# Recognition of a cyanobacterial DNA-binding domain by an antibody Fv

The target was a KilA N-terminal/APSES-type HTH DNA-binding domain-containing protein from Cyanobacteriota, possibly represented by just one domain.

Target sequence: MDLDIPLHLILAAMSDEGGMFKKTSAADFCARWTLDKKGVAIDQRGYREASKALLSELTGYQTTSTNIWLSDRERTPELVEKYLTLVDLVWMAEKLKEKAVDDSAKDM

Starting Fv: VH: EVQLEESGPELVKPGASVKISCKASGYTFTSYDINWLRQKPGQGLEWIGWVYRGNISINEKFKDKATLTADTSSSIVYMHLSSLTSDDNAVYFCTRGESLRAFDYWGEGTLLTVSS VL: DILMTQTPLSLPVSLGDQASISCRSSQSLFLVKDIYLLEWYLQKPGQSPTLLIYKATSRASGVPDRFSGSGSGTDFTLKISRVEAEDLGVYYCFQNVDPPYTFGAGTKLEVK

In silico complex, binder last:
């Protein structure tokens, strides 16, 4: 995998000013990724459990902590939001690269 | 029309077990969860657990009391209650739900009486 | 576990009065955006409960518009603009965001 994210985009995501990318909340992050990564839609039973588990796997924190982040953005450590924003960037880039490969295969 | 038909009242002796049922009709069974709730005489409501597409979640309070199963082909959910005591005297409701729409349809309730 | 605290536990009213019931949760019921998974149920005597409000503010199908839900975070309110005889019974709030899902103790709406 040759997933090159320009350094200035990484630094912008970590900036307090936000640069090009707005920092994500844990709730918004899970709204974008829990279905894709855990197979549970936001309107299905088990969504909160799946989202807590996803965040725990990514951050190493217990589900009691990840539940707080999902429920209360102001009690979410800023570093966690910065980290999730970087994961968001990486996963979005991986999806775009997969789409480009698939589109190239169709052209053949 | 959506209907949840619960099995009838149960009168049992202490120490026995009971299996109560909830038959769903009028909708696509696998599109919604089925939940079980308990209401003791003169008291409020408690959530016991849900069944959805072969998955089960149970309230830790009830982990040693209640077991949920489902027969998808017949659209029936079962709740098995074990080691019954007078503390288990209650009406047991089944409900249809999903996270964003709550419990929109309710069964009529199954009265359980554990006589000494 | 999320503790749900209802006040008052008993609410005597005259028919035609406005009624207001409070529900407070021990932690935020936030799901995403502006969605809070707080529900209100009415249990009339001898009947199964029925859904009144979901997502804190949305009326369920067939529920009269004299019922309104409001609130966010940990503080929620159910209002009945003009109480009718058919509104008497016990009102329960319920959090549907984090298992185990939990009810308030109930508020009995009764005639003075």

The site comprised a target loop, Ile42 to Gly46, and nearby helical residues, including Ala27, Asp28, Ala31, Tyr47 to Glu49, Lys52 and Ser71. Numbering is sequential along each chain; binder residues are marked VH or VL, and unmarked residues belong to the target. All structures and binding effects described here were computed, not measured in a laboratory. Each variant was made from, and compared with, the best design so far, called the current lead.

## 1. VH S57N/F103I

In the presence of VH S57N/F103I, predicted binding appeared diminished. VH Asn57 hydrogen-bonded to Glu49, which the serine had only grazed, while VH Ile103 lost the phenylalanine's faint contact with Arg45. These contacts did not explain the decline, and neither mutation was kept.

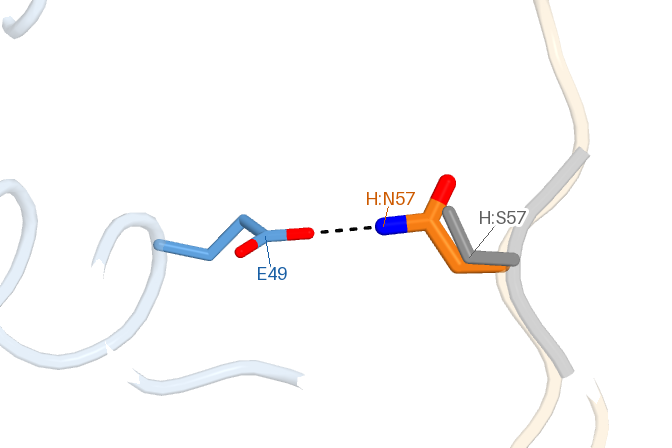
VH S57N beside Glu49, with the old side chain gray, the new one orange and target residues blue. Each close-up shows one of several predicted models, with close polar atoms joined by dashes; some don't hold up in repeat predictions, and the text doesn't count them.

## 2. VH D33H

In this model, VH D33H left the binder much worse at binding the target. VH Asp33, in CDR-H1, had packed against Arg45 and formed a salt bridge with it. With histidine, no reliable binding geometry emerged, plausibly because a largely neutral ring could not replace the carboxylate. The aspartate stayed.

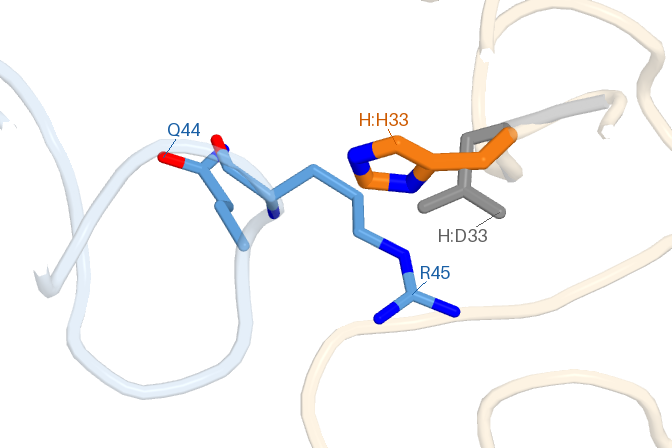
VH D33H, overlaid on the earlier design's pose, near Gln44 and Arg45.

## 3. VH E98T

Introducing VH E98T was predicted to improve binding. The CDR-H3 glutamate had only brushed Asp43 and Arg45, whereas VH Thr98 hydrogen-bonded to Arg45 through its own backbone. VH Ser99 gained a main-chain bond with Asp43, and VH Tyr52 packed against Arg45. Further off, VL Val32 moved from Ile42 to Ala27, and VL Gln27 released Asn67. Removing a negative charge near Asp43 may have let the two loops settle together. This variant became the current lead.

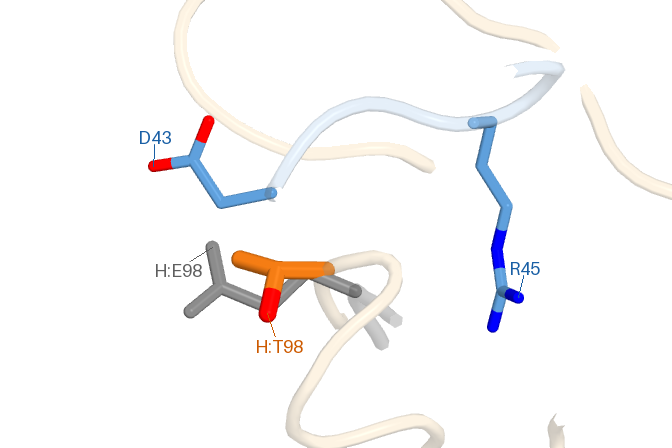
VH E98T with Asp43 and Arg45.

## 4. VH S99G with VL V32Y

With VH S99G and VL V32Y present, predicted binding appeared enhanced. VH Gly99 gave up the serine's packing and side-chain hydrogen bonds along Ile42 to Gln44, but kept the main-chain bond with Asp43. In CDR-L1, where valine had rested on Ala27, VL Tyr32 spread across Asp28, Ala31 and Ile42. VL Gln27 regained Asn67, and VL Asp98 packed against Arg48. The broad ring may have covered this patch better, although the mutations' contributions could not be separated. Both were carried forward.

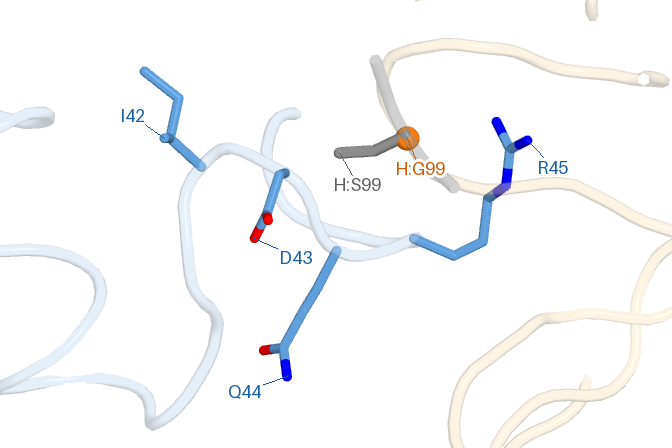
VH S99G alongside target residues Ile42 to Arg45.

## 5. VL P99Q

In this model, VL P99Q left the binder about as good at binding as before. Like the proline, this CDR-L3 glutamine packed against Glu49, and it added a hydrogen bond from its backbone. However, VL Asp98 now lay close to the similarly charged Glu49, perhaps offsetting any gain. The current lead was unchanged.

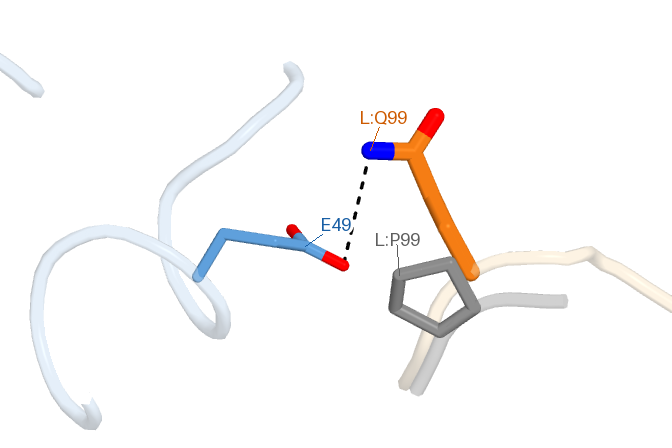
VL P99Q next to Glu49.

## 6. VL Y32W/Y101S

Introducing VL Y32W/Y101S was predicted to weaken binding. VL Trp32 covered the same residues as the tyrosine, reached Ala27 and hydrogen-bonded to Asp28. In CDR-L3, however, VL Ser101 lost the aromatic packing against Arg45. That loss may have outweighed the added contacts, but neither mutation was tested alone. Both were dropped.

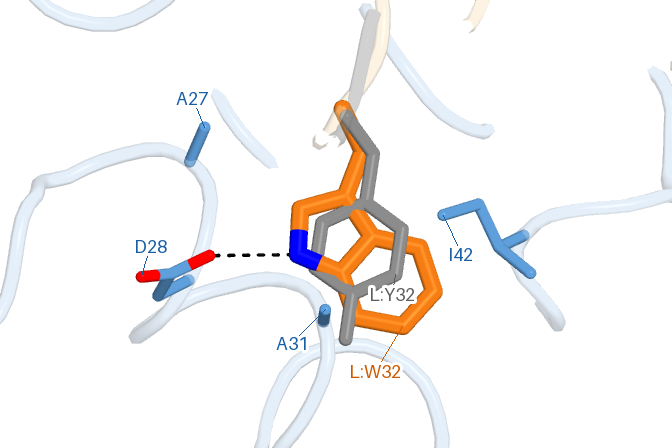
VL Y32W with Ala27, Asp28, Ala31 and Ile42.

## 7. VH L100K

In the presence of VH L100K, predicted binding appeared sharply diminished. The CDR-H3 leucine had packed against Asp43; the lysine made no lasting contact despite its complementary charge, and VH Tyr52 stopped packing against Gln44. The position seemed to depend on nonpolar shape more than on charge, and leucine was retained.

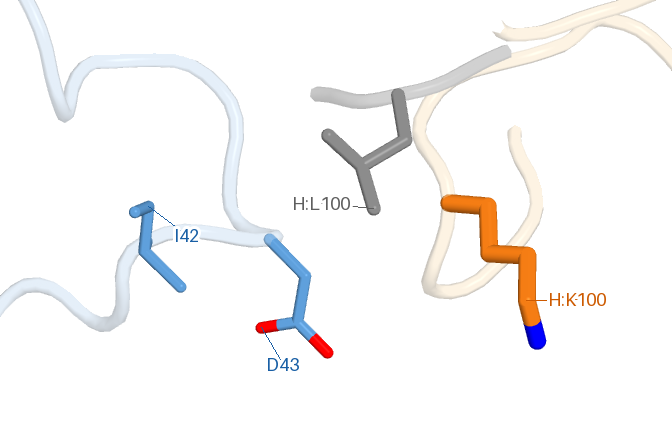
VH L100K near Ile42 and Asp43.

## 8. VL P99V

In this model, VL P99V left the binder better at binding the target. Valine packed against Glu49 as proline had, and VL Tyr101 gained a hydrogen bond to Arg45, although VL Asp98 again approached Glu49. Since glutamine had brought no benefit, removing proline was evidently not enough; a compact, branched side chain may have positioned CDR-L3 better. This variant became the current lead.

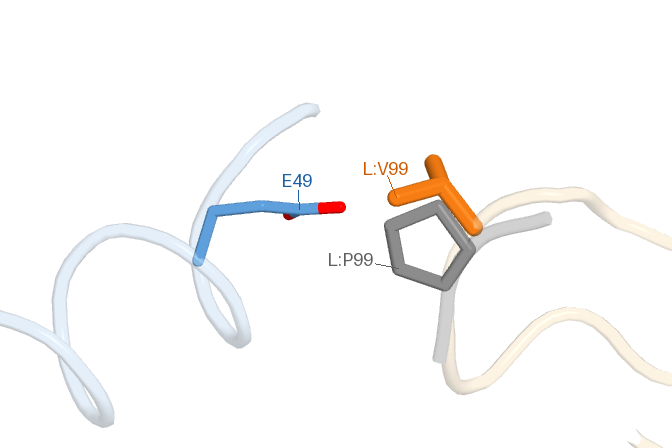
VL P99V next to Glu49.

## 9. VH L100G

Introducing VH L100G was predicted to weaken binding greatly. Glycine made only marginal contact with Asp43. VH Tyr52 lost its hydrogen bond to Gln44 and its packing against Arg45, and VH Thr98 lost its backbone bond to Arg45. Together with the lysine result, this suggested that the leucine steadied neighboring contacts. It remained in place.

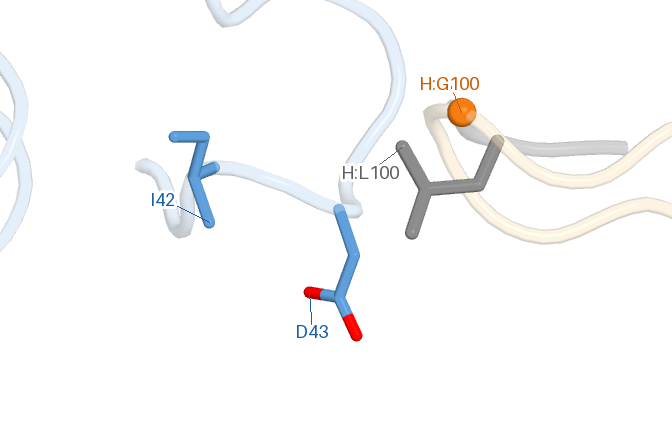
VH L100G near Ile42 and Asp43.

## 10. VH G99T

With VH G99T present, predicted binding appeared strongly diminished. Threonine packed against Asp43 and hydrogen-bonded to the backbone of Gln44 and Arg45, but glycine's main-chain bond with Asp43 disappeared. VL Phe30 and VL Asp98 lost contacts with Arg48, and VL Tyr101 lost its packing against Arg45. Serine had allowed the main-chain bond, so threonine's extra methyl group may have crowded the interface. Glycine was kept.

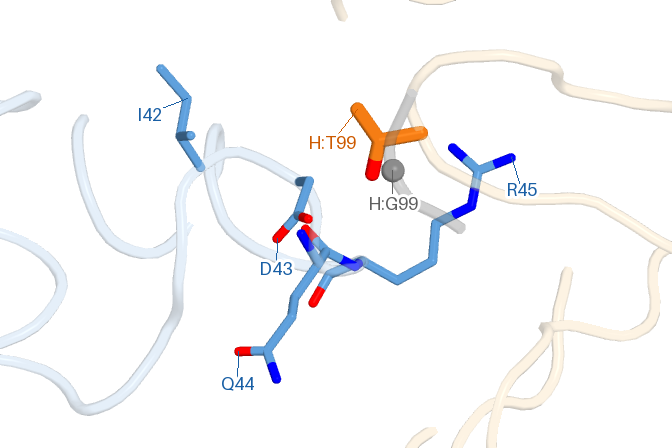
VH G99T alongside target residues Ile42 to Arg45.

## 11. VL Y32K

In this model, VL Y32K left the binder far worse at binding the target. Lysine still packed against Ile42, but no longer against Asp28 or Ala31, and formed no salt bridge. The backbone bond from VL Phe30 to Arg48 was lost, as was VH Tyr52's packing against Arg45. A narrow, charged chain was apparently a poor substitute for a broad ring. The mutation was discarded.

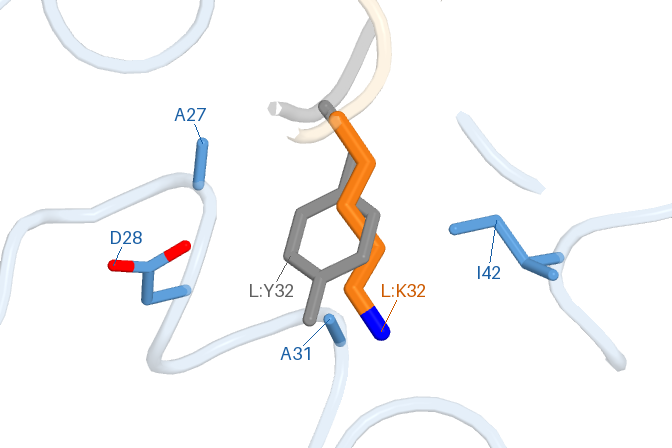
VL Y32K with Ala27, Asp28, Ala31 and Ile42.

## 12. VL Y32N/V99K

Introducing VL Y32N/V99K was predicted to weaken binding substantially. VL Asn32 only skimmed the patch that tyrosine had covered. VL Lys99 packed against Glu49, as valine had, without forming a salt bridge. Arg45 lost its packing with VH Tyr52 and its hydrogen bond with VL Tyr101. Either mutation could have contributed, and neither was adopted.

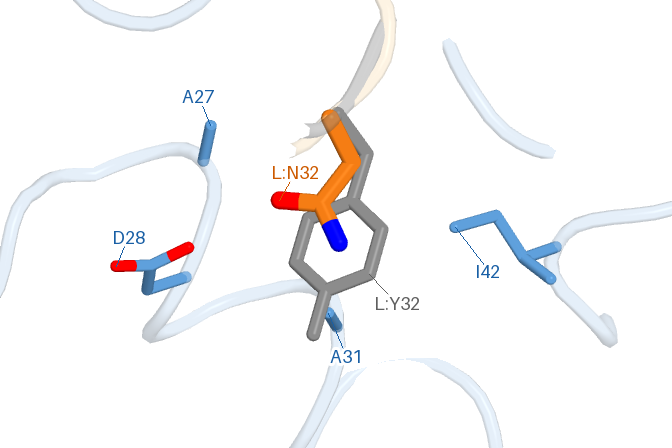
VL Y32N with Ala27, Asp28, Ala31 and Ile42.

## 13. VH D33Y

In the presence of VH D33Y, predicted binding appeared greatly diminished. Tyrosine packed against Arg45 and hydrogen-bonded to its backbone, but the salt bridge was gone. VH Tyr52 and VH Thr98 also lost contacts with the target loop. As with histidine, a ring seemed unable to stand in for the small, charged aspartate, which was retained.

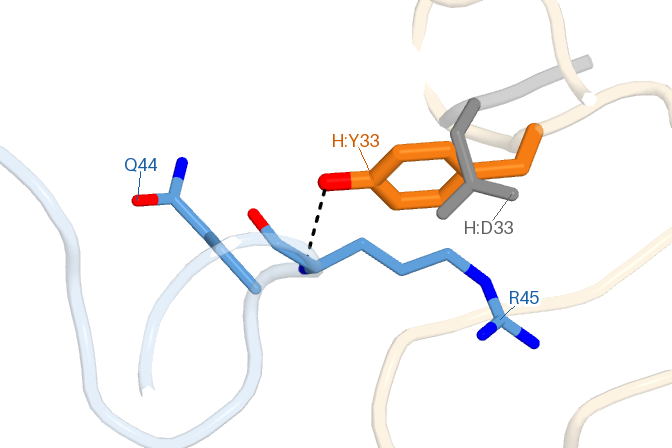
VH D33Y near Gln44 and Arg45.

## 14. VH W50D

In this model, VH W50D left the binder worse at binding the target. In CDR-H2, a salt bridge to Arg45 replaced the tryptophan's packing, and both VH Asn35 and the backbone of VH Ala102 hydrogen-bonded to that arginine. It lost, however, the packing of VH Tyr52 and the hydrogen bond of VL Tyr101. Already paired with VH Asp33, Arg45 apparently gained more from an aromatic wall than from another acid. Tryptophan stayed.

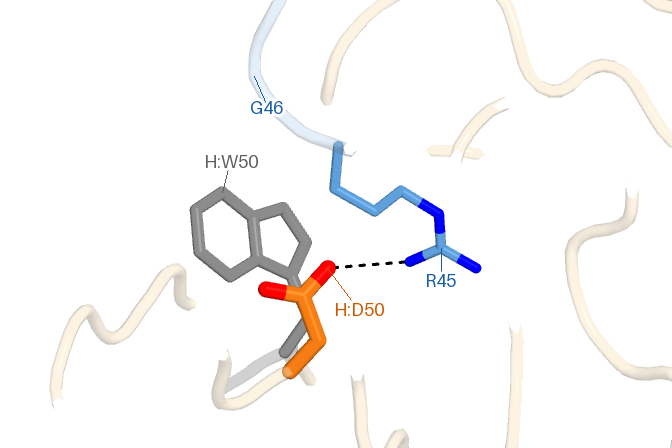
VH W50D beside Arg45 and Gly46.

## 15. VL L31N/Y101F

Introducing VL L31N/Y101F was predicted to weaken binding markedly. VL Leu31 had packed against Ile42 and Tyr47, a hydrophobic contact that asparagine did not reproduce. VL Phe101 still packed against Arg45 but lacked the hydroxyl needed to hydrogen-bond to it. VL Phe30 and VL Asp98 also lost contacts with Arg48. The cost could not be assigned to either mutation, and both were dropped.

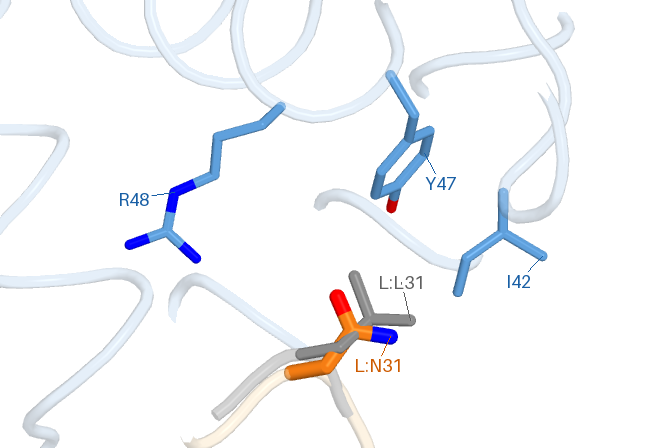
VL L31N with Ile42, Tyr47 and Arg48.

## 16. VH G99L/A102R

With VH G99L/A102R present, predicted binding appeared severely diminished, and the Fv could not be placed reliably on the target. VH Gly99 had bonded to the Asp43 main chain, and VH Ala102 had lightly touched Arg45. Leucine may have crowded the target loop, or the new arginine may have repelled Arg45. The current lead stood.

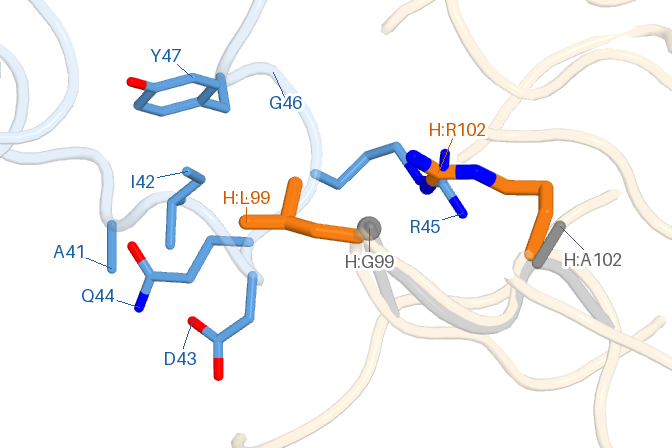
VH G99L/A102R, overlaid on the earlier design's pose, beside target residues Ala41 to Tyr47.

## 17. VL F30L

In this model, VL F30L left the binder roughly no better or worse at binding. Leucine kept the packing against Ser71 and the backbone bond to Arg48, and added a backbone bond to Ser71. VL Tyr32 took over the contact with Ala27, VH Trp50 reached Gly46 and Glu49, and VL Asp98 no longer lay close to Glu49. The position seemed to accept either hydrophobic residue, and phenylalanine was kept.

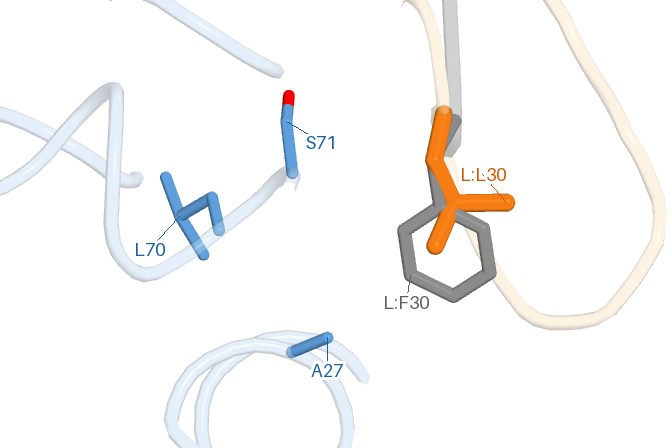
VL F30L with Ala27, Leu70 and Ser71.

## 18. VL N96W/D98Q

Introducing VL N96W/D98Q was predicted to weaken binding greatly, and no dependable model of the complex resulted. VL Asn96 had hydrogen-bonded to Arg45, while VL Asp98 had packed against Arg48 and formed a salt bridge with Lys52. Added bulk near Arg45, the lost charge pair or both may have outweighed any relief of repulsion with Glu49. Neither mutation was kept.

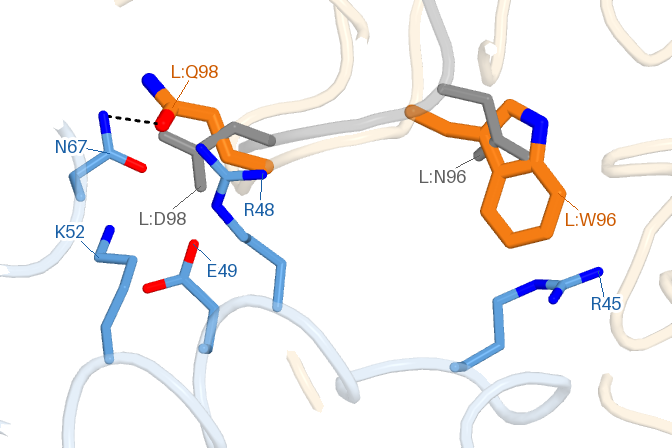
VL N96W/D98Q with Arg45, Arg48, Glu49, Lys52 and Asn67.

## The resulting design

The best design was variant 8, carrying VH E98T/S99G and VL V32Y/P99V. It was predicted to bind far better than the starting Fv, and its interface was modelled with confidence.

Final Fv: VH: EVQLEESGPELVKPGASVKISCKASGYTFTSYDINWLRQKPGQGLEWIGWVYRGNISINEKFKDKATLTADTSSSIVYMHLSSLTSDDNAVYFCTRGTGLRAFDYWGEGTLLTVSS VL: DILMTQTPLSLPVSLGDQASISCRSSQSLFLYKDIYLLEWYLQKPGQSPTLLIYKATSRASGVPDRFSGSGSGTDFTLKISRVEAEDLGVYYCFQNVDVPYTFGAGTKLEVK

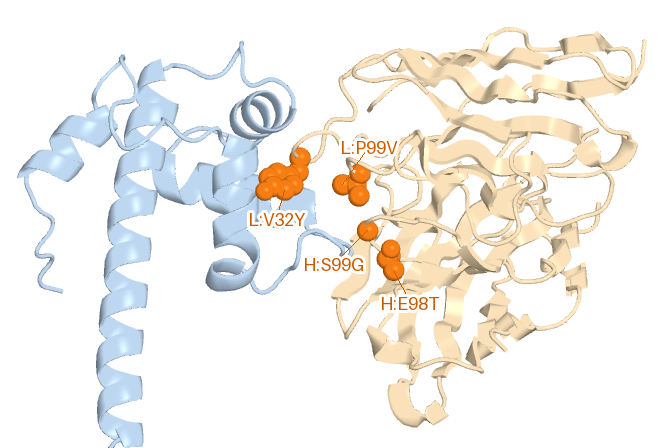
The final complex, with the target pale blue, the binder pale orange and side chains that differ from the start as orange spheres.

## What the target asked of a binder

The predictions favored enclosing Arg45 with an acid at VH Asp33, aromatic walls at VH Trp50, VH Tyr52 and VL Tyr101, and hydrogen bonds from VL Asn96 and VL Tyr101. Along the target loop, they favored a short, neutral VH Thr98, a minimal VH Gly99 and a nonpolar VH Leu100, which together appeared to support close backbone pairing.

Around Ile42 and the neighboring helices, the favored arrangement was a hydrophobic VL Leu31 and a broad VL Tyr32, with either phenylalanine or leucine at VL position 30. VL Val99 suited Glu49, and VL Asp98 paired with Lys52. The evidence for VL positions 31, 96, 98 and 101 came only from paired mutations, and VH Tyr52 was never varied.

The predictions disfavored rings at VH position 33, branched side chains at VH position 99, glycine at VH position 100, and lysine in place of VH Leu100 or VL Tyr32. An added hydrogen bond or salt bridge was no guarantee of better predicted binding, particularly when existing contacts with Arg45 were lost.